Biochemist: The target is a Knr4/Smi1-like domain-containing protein from Pseudonocardiaceae. Its site combines an acidic helical surface with neighbouring strands and loops.

Target sequence: MNDLAGLLVELGLACQDTIVGCTAAEIEQVRADQGGALPEQYEQFLAVMGRSAGELLRGTDFFYPSILGLPTDGRELLVENDATGLLGDGSTIIGMHQGYELYWLDSAGTLFWYKEGNKTTHRDWPSLLAFLEDQARTQASR

Starting minibinder, 67 residues: PVSAKFRRNARWFAREVEEELAEARRGDGEALAILERMRERFERILASGDAEELERLIRELSRAFLD

The predicted pose of the binder on its target:
């Protein structure tokens, strides 16, 4: 996760003072909101840049405190689309874009991107870090 | 009697516009004026429950401040 912070600065998406992690108390609040243990890679993300990653994913509910309530809101979205079966046991809902798109980590650590109106996921990445790195490079190329 | 989707989108907008306002107050008076007008429009949308207007307002904020 710290290598990603360096990449964000290199790509011009962040500076040192716009990469802001959650406190231990804020991470505990996220854990309570999720109702259980957090994946290690997600805890690392929260600790390093959980409040802000500069321009990365700006406008998407991916950061504290906007991620509070996502487990409820994300399940609502999946129920509305009759797609709750996509969300495997042990999954952690970690992001939402404007109530239309959902991001979660499954128990194997795979990150899934879902878009409303569908019965299947749109795309996946092998890890949260892989997803964040891909988004950073895509966003910087614009 | 608004839909769950409207409620989620309204919550997103309310949070996002306040974040943009906080940034604009640091010295961008033109952005501040635009954002205050968007917040006033948002309050009218909340009163009416007009989902299409909310989606338009969300797109306007995104284009002006997030793209």
């Amino acid at each position: 996760m710290n290598d990603l912070a360096g990449l964000l600065v290199e790509l011009g998406l962040a500076c040192q003072d716009t990469i802001v992690g959650c406190t231990a108390a804020e991470i505990e609040q996220v854990r309570a909101d999720q109702g259980g243990a957090l994946p290690e890679q997600y805890e690392q993300f929260l600790a390093v840049m959980g409040r802000s990653a500069g321009e990365l994913l700006r406008g998407t509910d991916f950061f504290y405190p906007s991620i509070l309530g996502l487990p409820t809101d994300g399940r609502e979205l999946l129920v509305e689309n009759d797609a709750t079966g996509l969300l495997g046991d042990g999954s952690t809902i970690i992001g939402m874009h404007q109530g239309y798109e959902l991001y979660w980590l499954d128990s194997a650590g795979t990150l899934f991107w879902y878009k409303e109106g569908n019965k299947t996921t749109h795309r996946d990445w092998p890890s949260l870090l892989a997803f964040l790195e891909d988004q950073a490079r895509t966003q910087a190329s614009r | 009697p608004v839909s769950a989707k409207f409620r989620r989108n309204a919550r997103w907008f309310a949070r996002e516009v306040e974040e943009e306002l906080a940034e604009a107050r640091r010295g961008d008076g033109e952005a501040l004026a635009i954002l205050e007008r968007m917040r006033e429009r948002f309050e009218r949308i909340l009163a009416s429950g007009d989902a299409e207007e909310l989606e338009r307002l969300i797109r306007e904020l995104s284009r002006a401040f997030l793209d």

Structural biologist: The binder meets that site with its first and third helices. All structures and outcomes here are a model's predictions, plausible but untested by experiment.

Biochemist: The first round makes the binder replacement L66W. What happens?

Structural biologist: L66, in the third helix, rests against target R58. By the score, tryptophan is inferior to the start. No reliable pose emerges, so perhaps the larger ring does not fit.

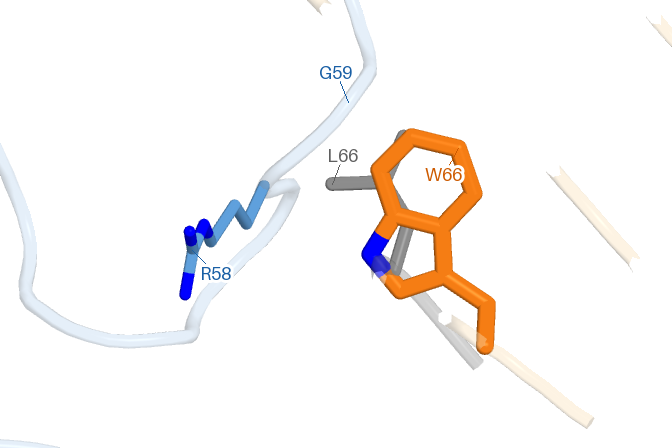
L66W beside target R58 and G59, with the old side chain gray, the new one orange and target residues blue. The close-ups each come from a single predicted structure, whose polar contacts are dashed; the discussion ignores those that don't recur across predictions.

Biochemist: What about R8F, in the first helix?

Structural biologist: R8 forms salt bridges with target E76 and E80, hydrogen-bonds to the G99 backbone, and lies against D73, L77 and M96. The variant is inferior and cannot be placed with confidence. Phenylalanine probably sacrifices those polar bonds without enough in return.

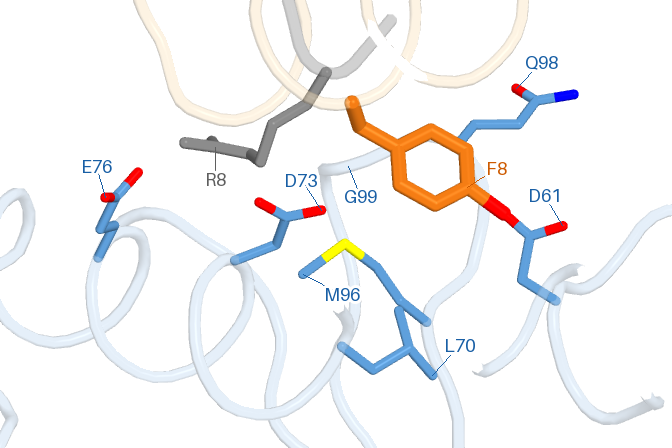
R8F near target D73, E76 and M96.

Biochemist: And K5N?

Structural biologist: K5 leans on target Y100 and pairs with E116. Asparagine gives an inferior score and an uncertain pose. Short and neutral, it presumably cannot stand in for lysine at E116.

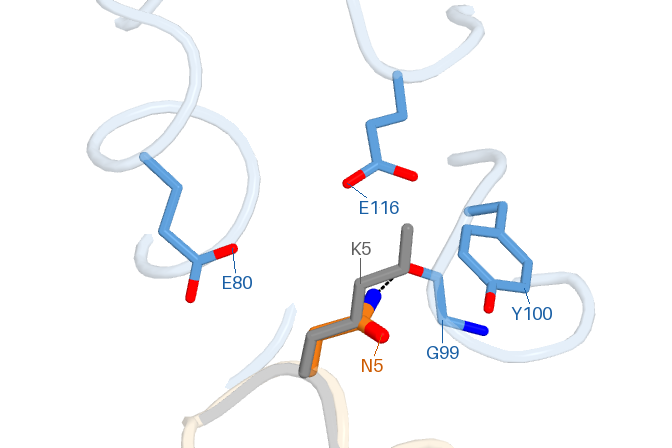
K5N near target Y100 and E116.

Biochemist: How does A4K fare?

Structural biologist: A4 only grazes target E76 and E80. The score is essentially unchanged, so the start remains the current lead. Lysine touches E76 without forming a salt bridge, which may be why its charge adds little.

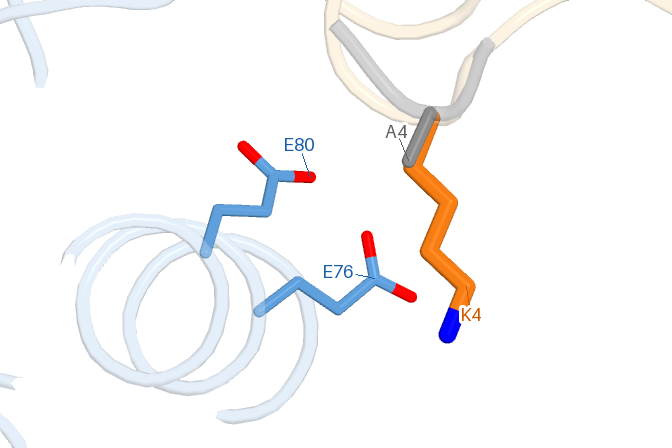
A4K beside target E76 and E80.

Biochemist: What if R7Y and R8Q come together?

Structural biologist: R7 makes salt bridges to target D73 and E76, alongside those of R8 to E76 and E80. The pair is inferior by the score, with no dependable pose. Removing two positive charges from an acidic patch is a likely cause, though their shares cannot be separated.

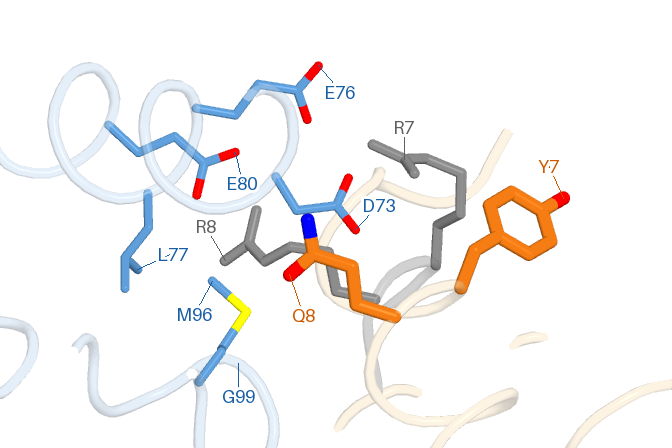
R7Y and R8Q near target D73, E76 and E80.

Biochemist: And R7L alone?

Structural biologist: This replaces the arginine paired with target D73 and E76 while keeping binder R8. It also scores as inferior. The placement is unresolved, but I infer that those salt bridges matter, since leucine cannot make them.

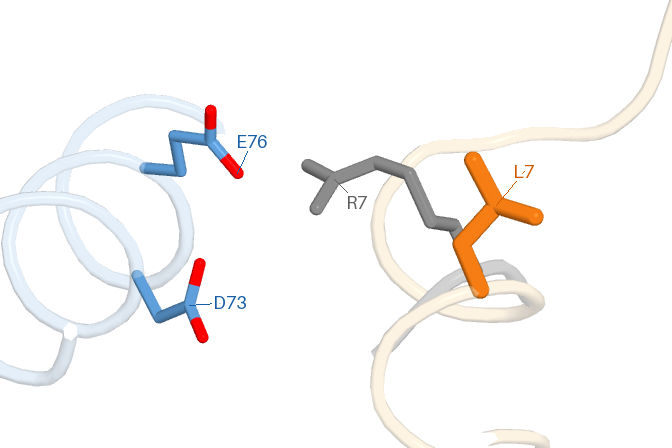
R7L beside target D73 and E76.

Biochemist: What does R8H do?

Structural biologist: R8 reaches from the target's acidic helix to M96 and G99. Histidine proves inferior to the current lead, leaving the pose in doubt. Shorter and mostly uncharged, it probably cannot span the same partners.

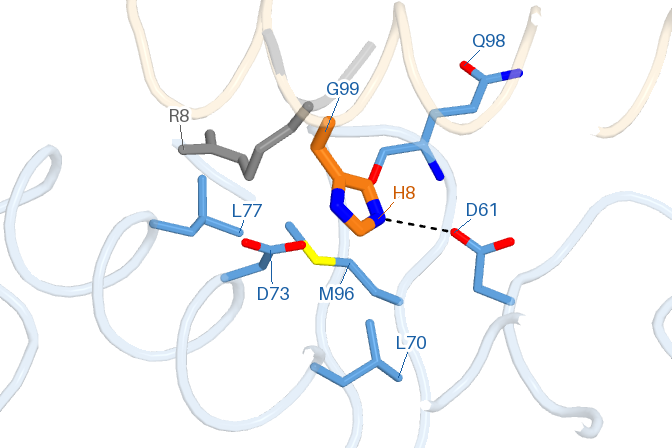
R8H near target D73, M96 and G99.

Biochemist: Back in the third helix, what about F65L?

Structural biologist: F65 hydrogen-bonds to target R58 through its own backbone. The score rates leucine inferior, and no trustworthy complex results. Leucine has the same backbone, so that contact does not explain the loss.

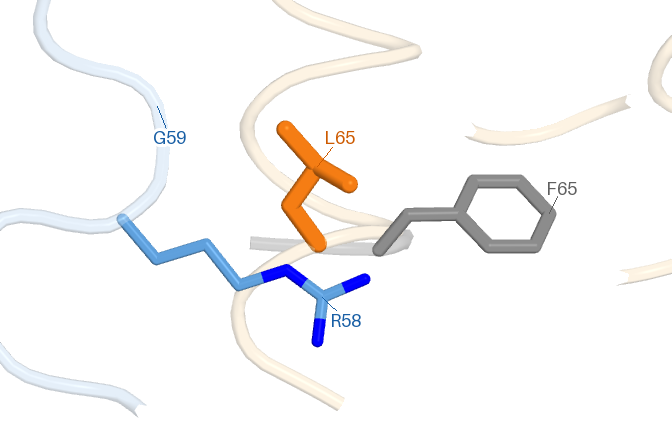
F65L beside target R58 and G59.

Biochemist: How about N9Q?

Structural biologist: N9, in the first helix, hydrogen-bonds to target Y100. Glutamine is far superior by the score, and this design becomes the current lead. Q9 bonds to the backbone of target Q98 instead. Its extra methylene probably lets the same amide reach a better-placed partner.

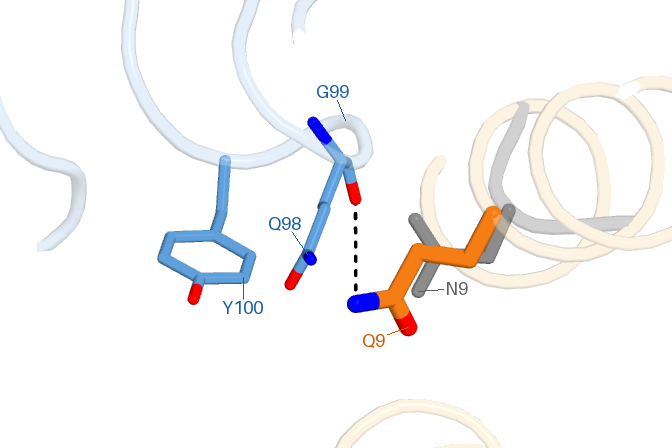
N9Q near target Q98, G99 and Y100.

Biochemist: With Q9 carried forward, what do R8W and E20M do?

Structural biologist: R8 still pairs with target E76 and E80, while E20, further along the first helix, pairs with target R58. The combination is far inferior and lacks a credible pose. Lost salt bridges or tryptophan's bulk could be responsible, but neither replacement is tested alone.

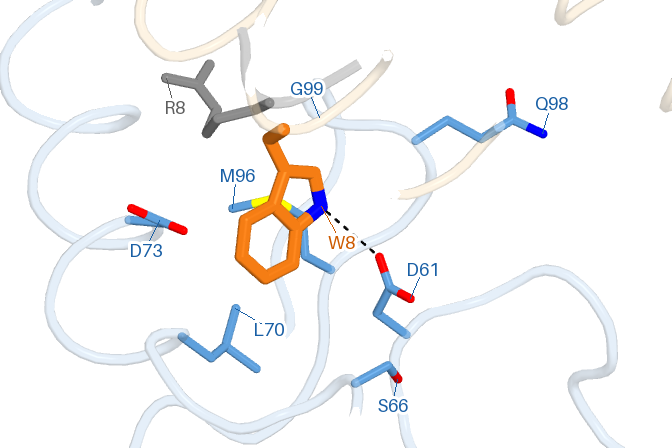
R8W near target D61, L70, D73 and M96.

Biochemist: And A4E?

Structural biologist: In the current lead, A4 sits against target E76. Glutamate is inferior by a wide margin. It puts a negative charge close to E76, so repulsion is the likely reason, consistent with lysine being tolerated earlier.

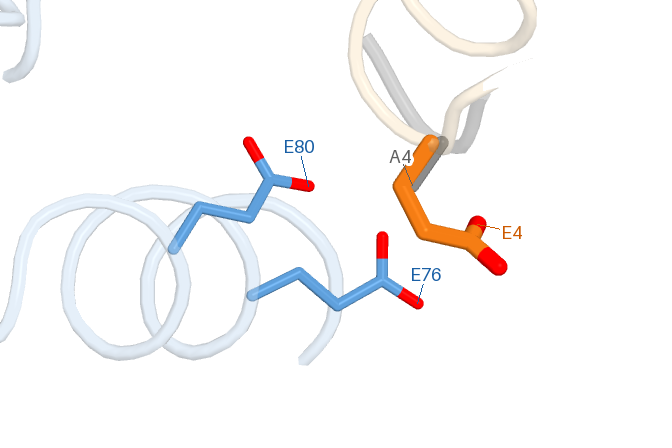
A4E beside target E76 and E80.

Biochemist: This round combines A4F and R8Y. What follows?

Structural biologist: A4 touches target E76, and R8 holds its network around E76, E80 and G99. The pair is superior by the score, and both join the current lead. F4 lies against target D73, E76, L77, M96 and G99, while its backbone hydrogen-bonds to E80. Y8 hydrogen-bonds to target D61 and contacts L70, D73, M96, Q98 and G99. Elsewhere, binder W12 loses its bond to the target G59 backbone, and binder R15 and I58 leave target S66 and Q98, respectively.

F4 seems to occupy much of the arginine's old ground, while tyrosine's hydroxyl finds a new partner. That could explain why other departures from R8 lose, but neither replacement can take the credit alone.

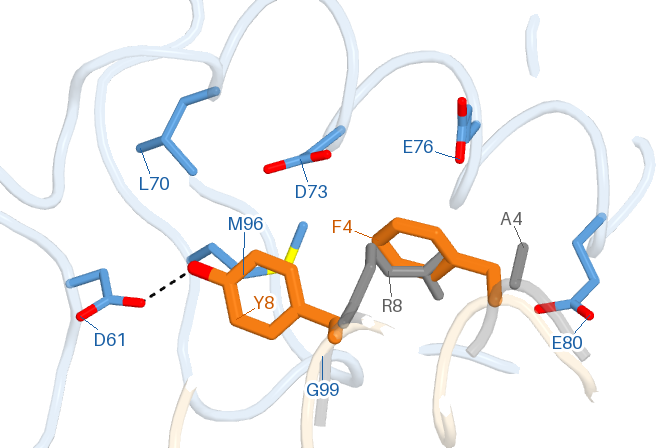
A4F and R8Y among target D61, L70, D73, E76 and M96.

Biochemist: What about Q9T on that background?

Structural biologist: Q9 is bonded to the target Q98 backbone. Threonine comes out far inferior, with no settled pose. Like asparagine, it may be too short for that bond, and its branching suits helices poorly.

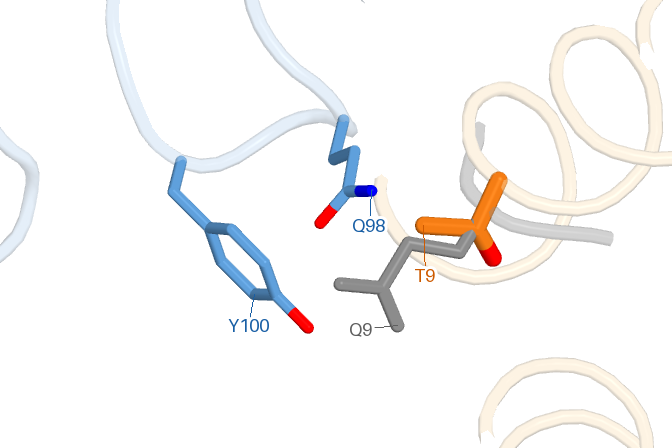
Q9T near target Q98 and Y100.

Biochemist: And K5I with E16Q?

Structural biologist: K5 lies against target E116 and forms a salt bridge with it, whereas binder E16 has no consistent partner on the target. This design is far inferior by the score and cannot be reliably positioned. I suspect the lost salt bridge, though this round cannot isolate it.

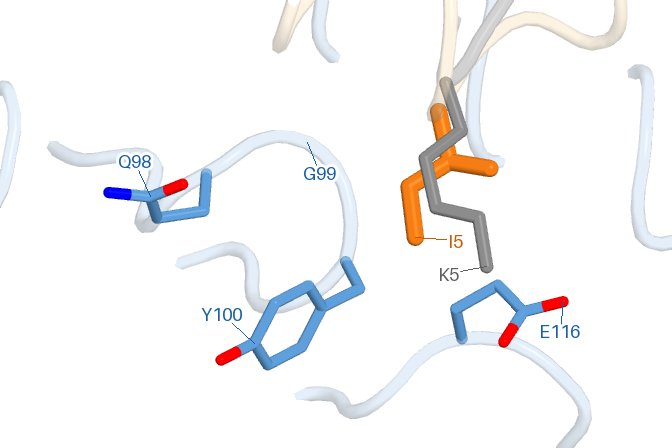
K5I near target Y100 and E116.

Biochemist: What does K5I do by itself?

Structural biologist: Now only the lysine paired with target E116 changes. The score is again far inferior and the pose uncertain, so K5I suffices for a large loss. Together with K5N, this suggests the position needs a long, positive side chain.

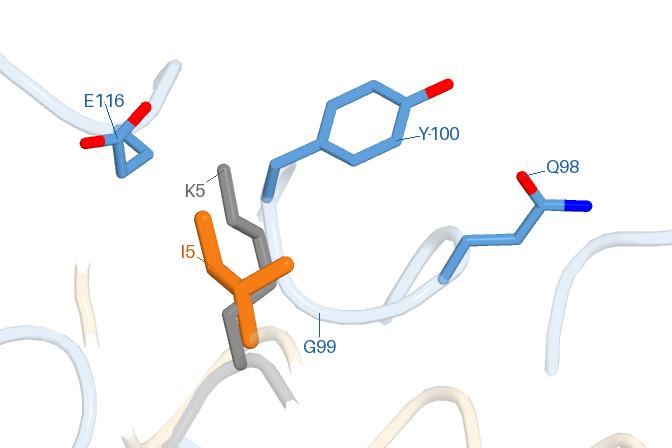
K5I beside target Q98, G99, Y100 and E116.

Biochemist: How does F4V compare?

Structural biologist: F4 covers the target from D73, E76 and L77 across to M96 and G99. Valine is greatly inferior to the current lead. It retains only the E76 contact, probably being too small to fill the space, especially with binder R8 gone.

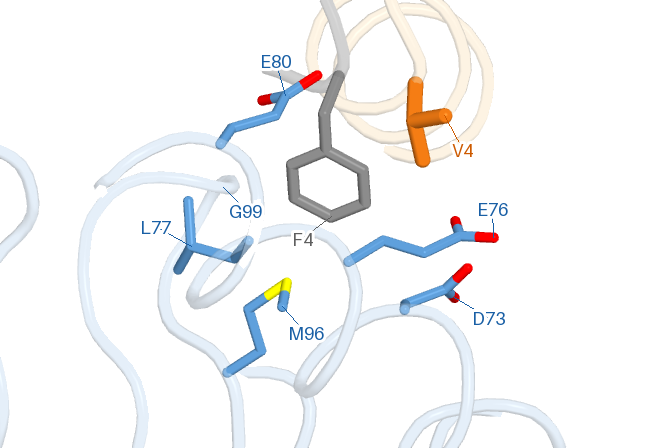
F4V near target E76, L77 and M96.

Biochemist: And E16F?

Structural biologist: E16, in the first helix, makes no lasting target contact. By the score, phenylalanine is superior, and it is kept. F16 merely brushes target R58, which hardly explains the gain. Elsewhere, binder Q9 adds a hydrogen bond to target Y100, and binder W12 regains the G59 backbone. Binder R15 returns to target S66 but loses its salt bridge to D61, and binder K5 stops packing against E116 while keeping their charge pairing. A small resettling of the helix may be the cause.

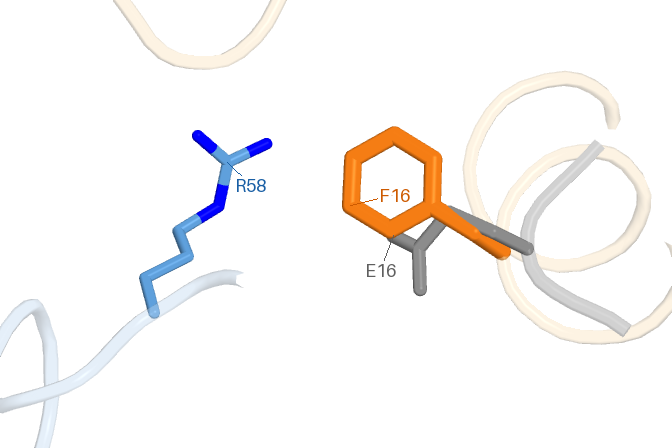
E16F beside target R58.

Biochemist: Which design is best overall?

Structural biologist: The one carrying A4F, R8Y, Q9 from N9Q, and E16F. It is far superior to the start by the score, with a confidently predicted interface.

Final sequence: PVSFKFRYQARWFARFVEEELAEARRGDGEALAILERMRERFERILASGDAEELERLIRELSRAFLD

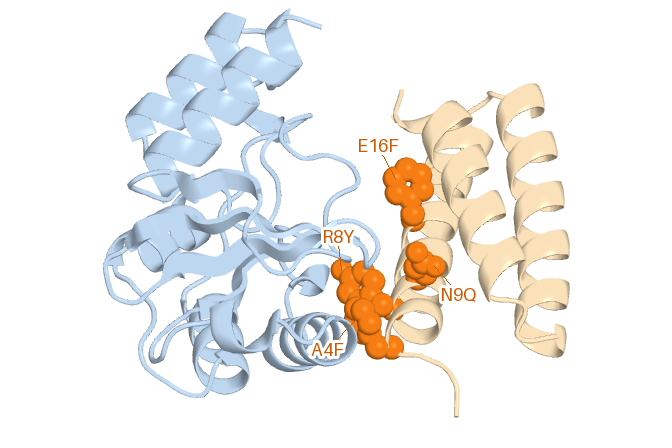
The whole final complex, with the target pale blue, the binder pale orange and side chains that differ from the start as orange spheres.

Biochemist: So what does this target want from a binder?

Structural biologist: The predictions favor a first helix with aromatic F4 and Y8 together covering the target around D73 and M96, and Y8 bonding to D61. They favor glutamine's reach at position 9, toward target Q98 and Y100, and phenylalanine at 16, for less clear reasons.

Complementary charges surround that centre: binder K5 with target E116, R7 with E76, R11 with D73, and E20 with R58. Binder W12 and S62 touch target Q98, and binder E55 meets Y100, though these three, like R11 and E20, are not tested individually. In the third helix, the predictions prefer keeping F65 and L66 beside target R58.

They disfavor an acidic residue at binder position 4, shrinking F4 or Q9, neutral residues at 5 or 7, and tryptophan at 66. Giving up R8 is favored only where Y8 and F4 arrive together.